# Tuning a nanobody against a phage protein

The starting design is a 116-residue nanobody (VHH) set against several helices and a loop of its target, a phage protein from Flavobacteriaceae. Nothing here is measured; every structure and outcome is computed.

Target sequence: MNNIKAQKLLNKIQRDLMRNGIITNTLVNDLKELRPLVVEEGQPLLAKVIRLTYEHVEAYDSFNIAIPGDDPVEEGEEAPVQEETTGQESLDYLLSLMADPSNRVNEIELREYVNAFNEYAEEN

Starting design: QLQLVESGGGLVQAGGSLRLSCTASGSSAPMGWFRQGPGKEREFVAYITWRFGSLYYADSVKGRFTISRDNAKNTLYLQMNSLKSEDTAVYYCAALLRGINRRLVWGKGTRVTVSS

The two are predicted to dock like this:
């Protein structure tokens, strides 16, 4: 994203996530503020991903989308998923993709998150 | 640790076909093919994602190249048809390593030369 206001807001969202974890009302409001800025940049994929993100967090009070393509580590370790930590790591990863969406691999990963959002919504 | 071994490069006449293979050892990952022609920067060719199996192609190869994966063998393929002289390059298999040091892991490359 090239808009300085959008970059500053994304950086704030990333810092808040690292410091405080997912605070639903703050995160949702900040993402809703970010989306119009990326729409103005003409980045429809990014605008869609932002919307799916805040809709998910608003609905579930958490971020339950794993990084697309991650496999379970060990079968004997299906112990409690630290979903807030795993979800927080996945959201941090997703936010990092948003920072450089012109990178072709990052664009592909953003599209894989869209698929993951859709799959989650169908199953939940 | 992820290791990638390419094979299948060679000399082929324009209009011909060639199939590249890349065997991955280690964990599953999204994978793709990139290429570097003489005097050019490395460029994206094709990519397949792991979880959803989505396929992505550079515009220059759409309709001519097909990427596929054999999950049982952990092997990535690139079928190249209707080859052109512009396709002459070293072809690199790549896989996305996620985590703290997110990066592409590269194979050694396999040379494809398309003669007119």
């Amino acid at each position: 994203m090239n808009n300085i206001k959008a970059q500053k807001l994304l950086n704030k969202i990333q810092r808040d996530l690292m410091r405080n974890g997912i605070i639903t009302n703050t995160l949702v409001n900040d993402l809703k503020e970010l989306r119009p800025l990326v729409v103005e940049e003409g980045q429809p994929l990014l605008a869609k991903v932002i919307r799916l993100t805040y809709e998910h967090v608003e609905a579930y009070d958490s971020f339950n989308i794993a990084i697309p393509g991650d496999d379970p580590v060990e079968e004997g370790e299906e112990a409690p998923v630290q979903e807030e930590t795993t979800g927080q790591e996945s959201l941090d990863y997703l936010l990092s993709l948003m920072a450089d969406p012109s990178n072709r691999v990052n664009e592909i990963e953003l599209r894989e998150y869209v698929n993951a959002f859709n799959e989650y919504a169908e199953e939940n | 640790q992820l290791q990638l071994v390419e094979s299948g490069g060679g000399l082929v006449q324009a209009g011909g076909s060639l199939r590249l293979s890349c065997t991955a050892s280690g964990s599953s990952a999204p994978m793709g093919w990139f290429r570097q022609g003489p005097g050019k920067e490395r460029e994206f060719v094709a990519y397949i994602t792991w979880r959803f199996g989505s396929l992505y192609y550079a515009d220059s190869v759409k309709g001519r190249f097909t990427i596929s994966r054999d999950n049982a063998k952990n092997t990535l393929y690139l079928q190249m048809n209707s080859l052109k002289s512009e396709d002459t390059a070293v072809y690199y298999c790549a896989a996305l390593l996620r985590g703290i040091n997110r990066r592409l892991v590269w194979g050694k490359g396999t040379r494809v030369t398309v003669s007119s």

Numbering runs sequentially along each chain, not by an antibody scheme. Binder F44, Y47, Y56 and L96 cover a helical patch around target V105 and I108. Further along, binder T49 and S54 hydrogen-bond to target E112, F52 lies against target E112, N115, A116 and E119, and R51 pairs with target E119. Binder W50 hydrogen-bonds to D71 in the target's acidic loop. Binder R98 and R102 rest on target Y93, and R98 also forms a salt bridge with target E109.

All mutations are in the binder, and each mutant is built from the incumbent, the best design so far.

1. Problem: Rank W50Q with S54R against the starting design: which binds more strongly? Solution: The starting design is predicted to, and it stays. Binder R54 gains salt bridges to target E112 and E119, but Q50 lacks the hydrogen bond to target D71. The pose shifts, and binder T49 and F52 lose their hold on target E112. The new charge pairs may not repay the contacts given up.

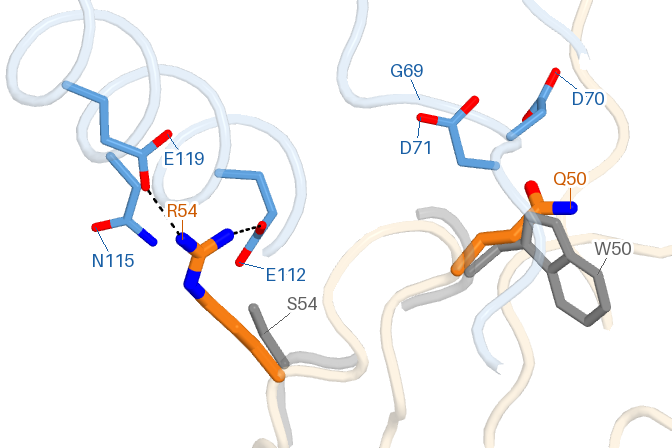
S54R and W50Q near target D71, E112 and E119, with the old binder laid onto the new pose, old side chains gray, new ones orange and target residues blue. Dashes in these pictures mark polar contacts in a single prediction; a bond that most other predictions lack is treated as absent in the text.

2. Problem: Would T49E with L104D hurt the binder's grip? Solution: Yes, predicted binding weakens sharply, and the mutant has no reliable pose. Binder T49 hydrogen-bonds to target E112, so a glutamate there plausibly meets repulsion. L104D also puts a charge near hydrophobic target V105, and either mutation could be responsible.

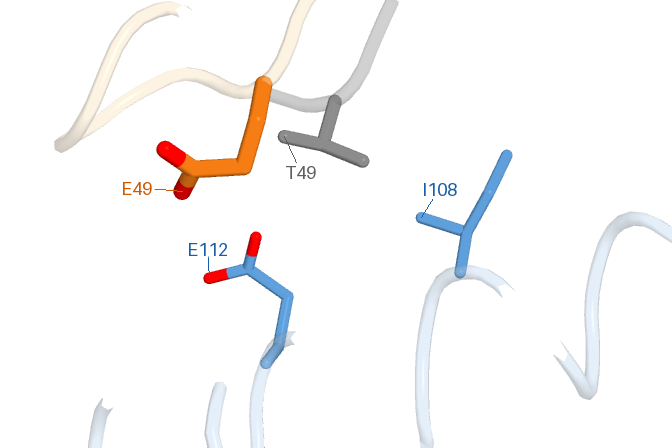
T49E beside target I108 and E112.

3. Problem: How would you characterise the impact of F52L with Y56E on the bound state? Solution: The modelled complex is greatly destabilised, with no trustworthy placement. The binder gives up the ring lying near target N115 and A116 and the ring covering target I108 and R111. Lost packing is a reasonable explanation, though the blame cannot be divided.

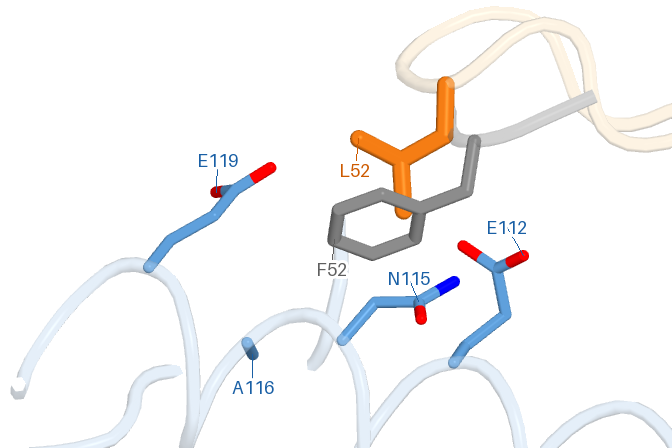
F52L facing target E112, N115, A116 and E119.

4. Problem: Should you worry that S54R with R98I might wreck binding? Solution: Yes, binding is predicted to worsen severely, and the pose becomes uncertain. Isoleucine cannot reproduce binder R98's salt bridge to target E109 or its hydrogen bond to the backbone of target P68. S54R also appears in the milder loss of mutant 1, so isoleucine may be a poor fit, alone or in this pairing.

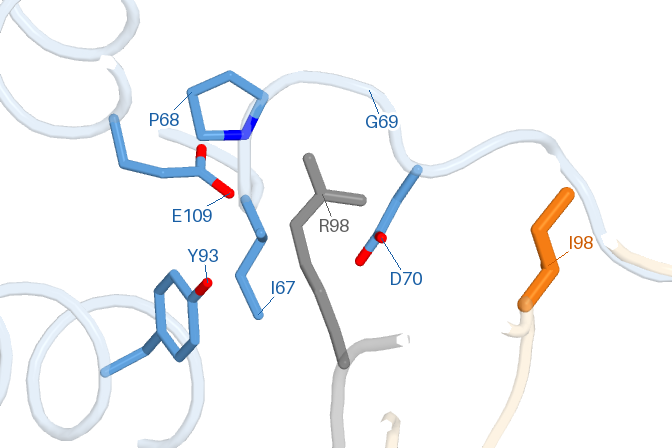
R98I near target P68, Y93 and E109, with the mutant laid onto the earlier pose.

5. Problem: Would you keep F52W with R98P or drop it? Solution: Keep it; predicted binding improves, and this becomes the incumbent. Binder W52 lays a broader ring on target E112, N115 and A116, while P98 surrenders the arginine's contacts and only grazes target D70. In a shifted pose, binder G99 bonds through its backbone to target D70, and binder I100 meets target E89. The gain could come from the larger ring, the rearranged loop or both.

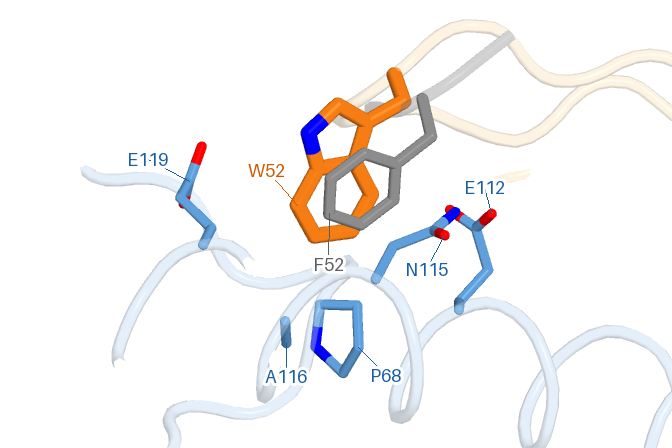
F52W among target P68, E112, N115, A116 and E119.

6. Problem: With W52N and S54H, would the binder hold on more firmly? Solution: No, less firmly, by prediction. Binder H54 keeps a hydrogen bond to target E112 and adds one to N115, but the small N52 hardly reaches the helix that tryptophan covers. Extra polar contacts seem a poor substitute for that broad surface.

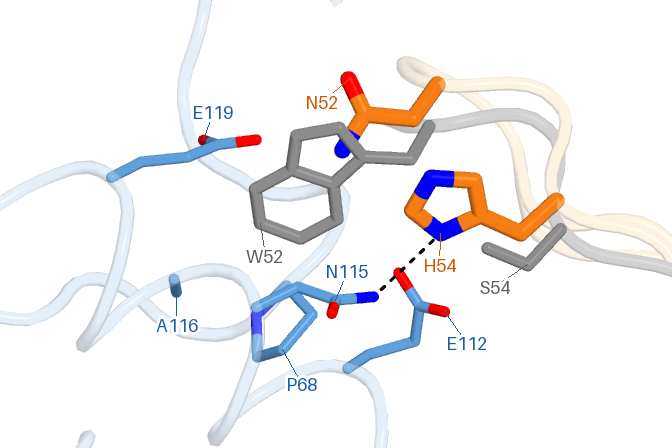
W52N and S54H beside target E112, N115, A116 and E119.

7. Problem: Which binds more strongly, the incumbent or its Y56F, R102V mutant? Solution: The incumbent, by a wide predicted margin; the mutant finds no dependable pose. Y56F removes only a hydroxyl, whereas R102V removes a long side chain that lies on target I67 and Y93 and pairs with target D70. That makes R102V the likelier cause, without isolating it.

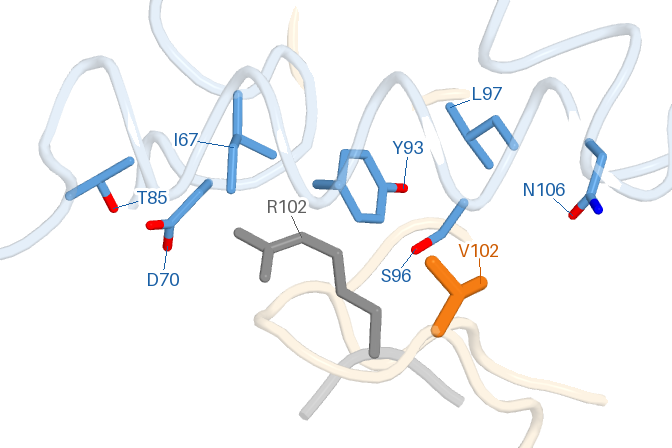
R102V near target I67, D70, Y93 and N106.

8. Problem: Would Y47E with G99D loosen the binder's grip? Solution: Yes, the expected loss is large, and the binder cannot be placed with confidence. Y47E puts a charge where a ring covers hydrophobic target V105 and I108. G99D adds an acid where the binder's backbone bonds to target D70. Both look chemically mismatched.

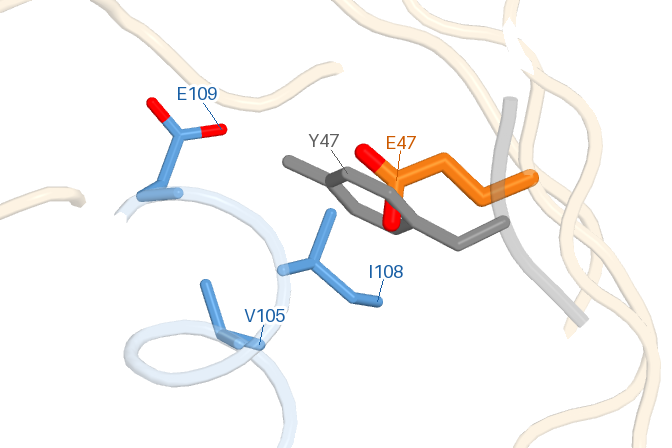
Y47E facing target V105, I108 and E109.

9. Problem: What do W52P and R102T do to the bound state? Solution: They strongly destabilise the modelled complex, leaving no clear pose. Proline removes the aromatic face and constrains the backbone, while threonine cannot form arginine's salt bridge to target D70. Either loss could matter.

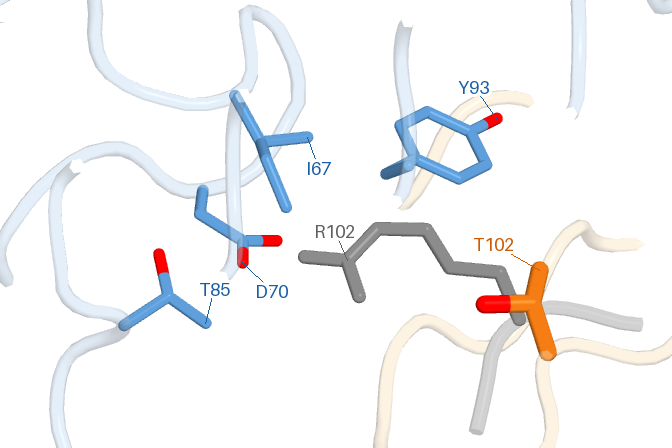
R102T near target I67, D70 and Y93, with the mutant laid onto the earlier pose.

10. Problem: Is Y47V with R102K cause for concern? Solution: Yes, binding is predicted to worsen. Binder V47 still meets target I108 but no longer V105, which binder F34 now touches. Binder K102 stays on target I67 and Y93 and moves its salt bridge from target D70 to E109. Retaining a long, positive side chain may help explain why this loss is smaller than those of mutants 7 and 9.

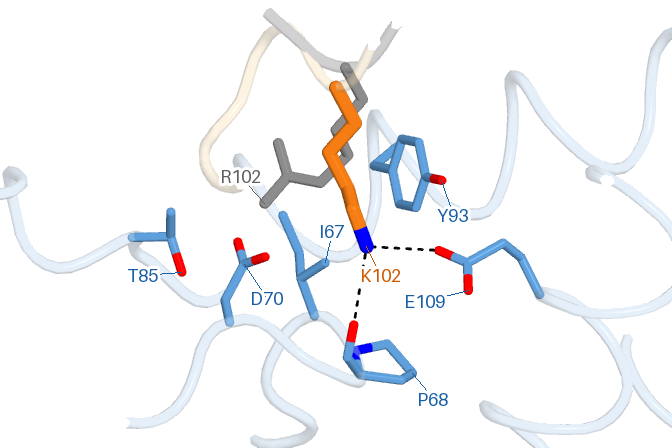
R102K among target I67, P68, D70, Y93 and E109.

11. Problem: Would you keep or drop W50N with Y56D? Solution: Keep it; computed binding improves, making it the incumbent. Binder W50 only skims the target loop in the preceding design, whereas N50 hydrogen-bonds to the backbone of target G69. Binder D56 still touches target I108 and gains a salt bridge to R104, despite the target's acidic E107 nearby. Binder Y47 also gains a hydrogen bond to target E109. Both new residues find polar partners, so neither earns sole credit.

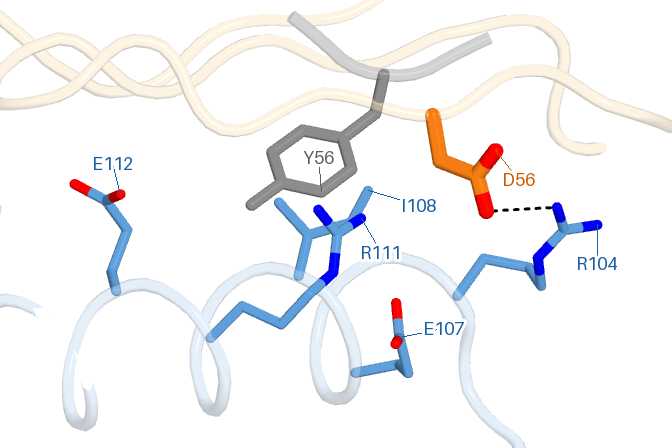
Y56D beside target R104, E107, I108 and R111.

12. Problem: Would W52F with I100G give a firmer hold? Solution: No, the predicted hold is weaker. Binder F52 touches the same target residues as tryptophan, but G100 loses the contact with target E89. Elsewhere, binder F44 parts from target V105, and binder L55 loses its backbone bond to target R111. The cost may be spread over several small losses.

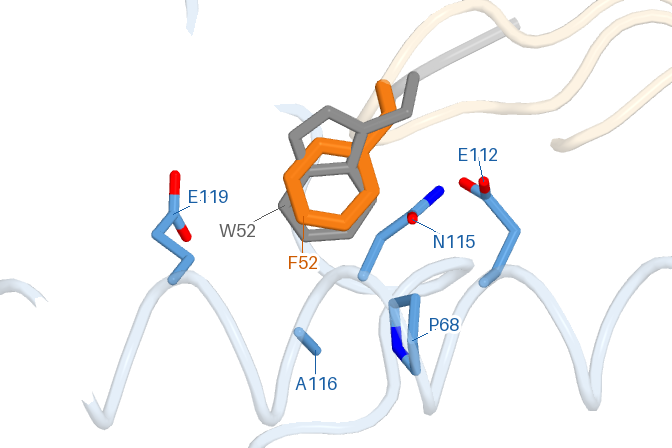
W52F against target E112, N115, A116 and E119.

13. Problem: How does N50I with R51S rank against the incumbent? Solution: The incumbent is predicted to bind far more strongly, and the mutant's pose is unresolved. Isoleucine has no side-chain donor for the backbone of target G69, and serine cannot replace binder R51's salt bridges to target D71 and E119. This acidic region probably favors the polar and positive groups removed.

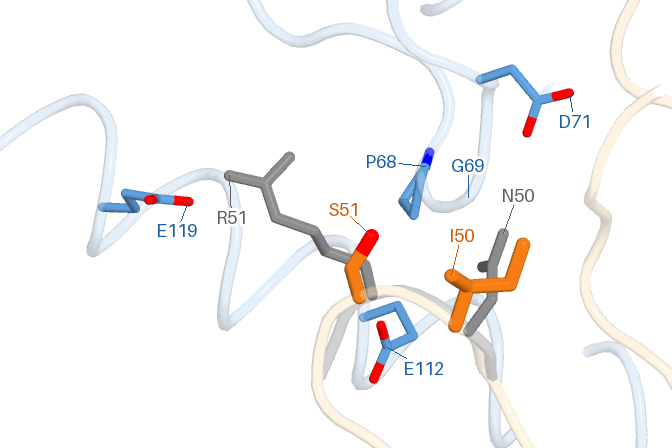
R51S and N50I near target G69, D71 and E119.

14. Problem: Would W52F with G53D harm the grip? Solution: Yes, modelled binding falls steeply. Binder F52 keeps its partners, but D53 makes no lasting contact, and binder Y47 loses its hydrogen bond to target E109. Mutant 12 shares W52F and suffers less, which points toward G53D, perhaps because it brings an acid near target E112.

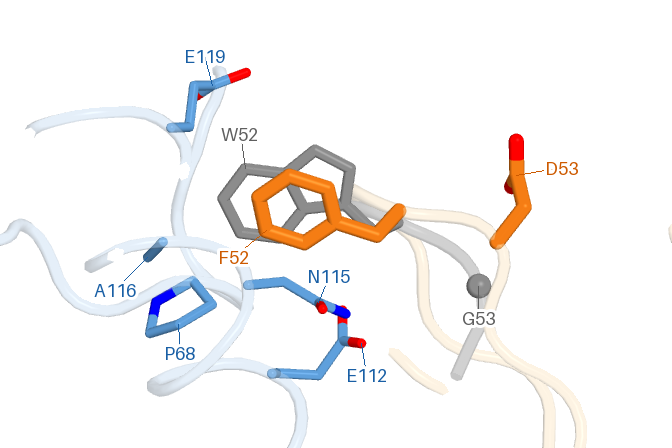
W52F and G53D beside target E112, N115 and E119.

15. Problem: How do S27I and D56E affect the bound state? Solution: It is predicted to be destabilised. Binder position 27 has little target contact either way. Binder E56 pairs with target R104 and now R111, still near target E107, but binder Y47, W52 and S54 each lose a contact. The longer acid may disturb the surrounding fit, though the contacts do not settle the cause.

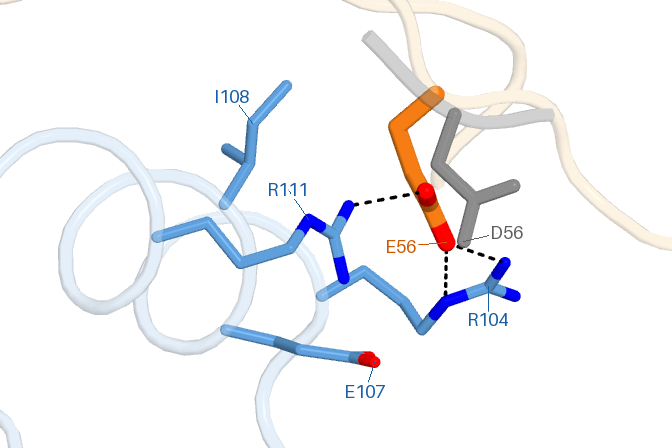
D56E among target R104, E107, I108 and R111.

16. Problem: Should W52S with R102L worry you? Solution: Yes, predicted binding is much worse, with no credible pose. Serine cannot cover the target helix as tryptophan does. Leucine might still lie against target I67 and Y93, but offers no charge for target D70. The result echoes mutant 9, which alters the same positions.

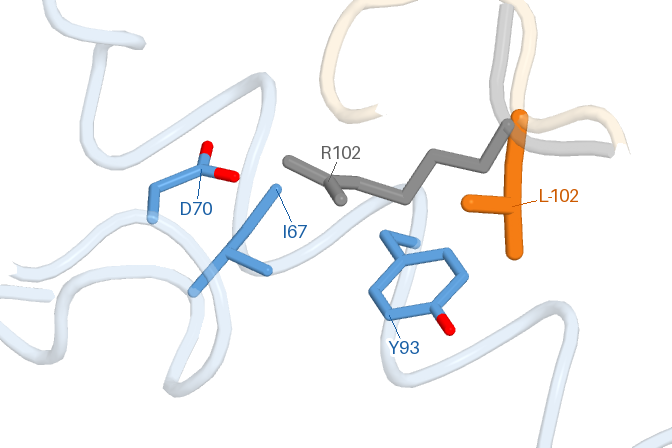
R102L near target I67, D70 and Y93, with the mutant laid onto the earlier pose.

17. Problem: Is A29Y with P98R one to keep or to drop? Solution: Keep it; predicted binding improves, and it takes over as incumbent. Binder R98 lies against target I67 and Y93, bonds to the backbone of target P68 and G69, and pairs with target E109 and E112. Binder Y29 only brushes target D70, but the pose shifts, and binder S28, P30 and N50 all engage that aspartate. The contacts suggest that arginine suits this acidic site, though Y29 may contribute.

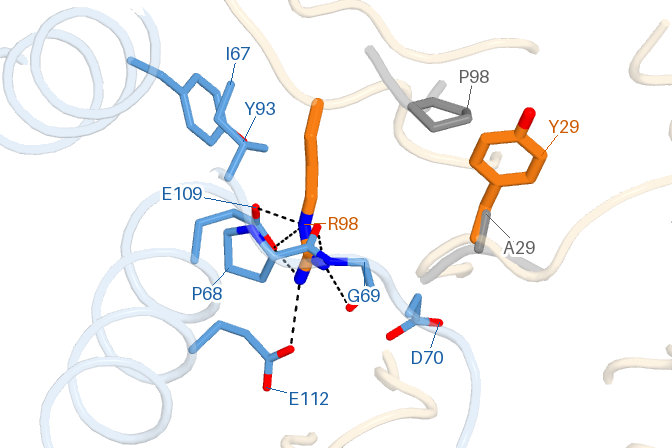
P98R and A29Y near target P68, D70, Y93, E109 and E112, with the old binder laid onto the new pose.

18. Problem: Given N50Y and W52K, would the binder hold more firmly? Solution: No, far less firmly in the prediction, which yields no convincing pose. Tyrosine may crowd the spot where binder N50 meets target D70 and P72. Lysine complements the nearby acids in charge, but lacks the flat face that binder W52 presents to target P68, N115 and A116.

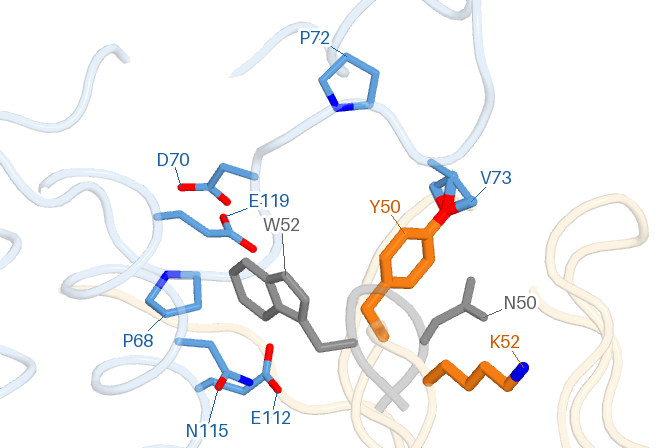
N50Y and W52K among target P68, D70, P72, E112 and N115.

19. Problem: Rank N50F with D56S against the incumbent: which is stronger? Solution: The incumbent is predicted to be far stronger. Binder F50 keeps the backbone bond to target D70 but loses P72, and binder S56 trades the salt bridge with target R104 for a hydrogen bond. Binder S28 also loses a hydrogen bond to target D70, and binder R69 its salt bridge there. Both mutations may share the cost.

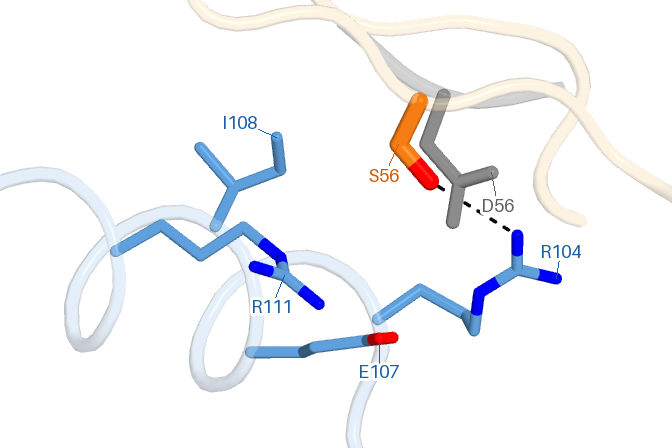
D56S beside target R104, E107, I108 and R111.

The best design overall is mutant 17, predicted to bind far better than the start and with a confidently modelled interface. It carries A29Y, W50N, F52W and Y56D, with position 98 back at its starting arginine.

Final design: QLQLVESGGGLVQAGGSLRLSCTASGSSYPMGWFRQGPGKEREFVAYITNRWGSLDYADSVKGRFTISRDNAKNTLYLQMNSLKSEDTAVYYCAALLRGINRRLVWGKGTRVTVSS

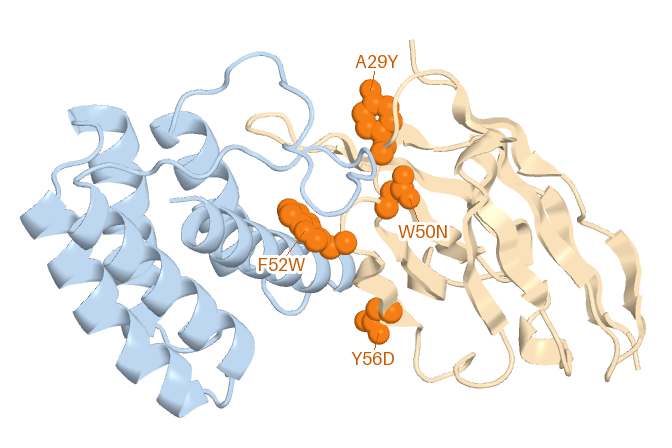
The final complex, with the target pale blue, the binder pale orange and side chains that differ from the start as orange spheres.

Because the mutations come in pairs, what this target wants at any one position is an inference. The predictions favor aromatic cover along the target helix: tryptophan at binder 52 over target E112 to A116, and tyrosine at binder 47 over target V105 and I108. They also favor arginines at binder 51, 98 and 102, facing the target's acids and, for the latter two, resting on target Y93.

Elsewhere they favor compact polar side chains: asparagine at binder 50 against the target's D70 loop, threonine at 49 and serine at 54 beside target E112, and aspartate at 56, where target R104 supplies a positive partner. They argue against acids at binder 47, 49, 53 or 99, non-aromatic residues at 52, uncharged residues at 102, and bulky replacements for N50.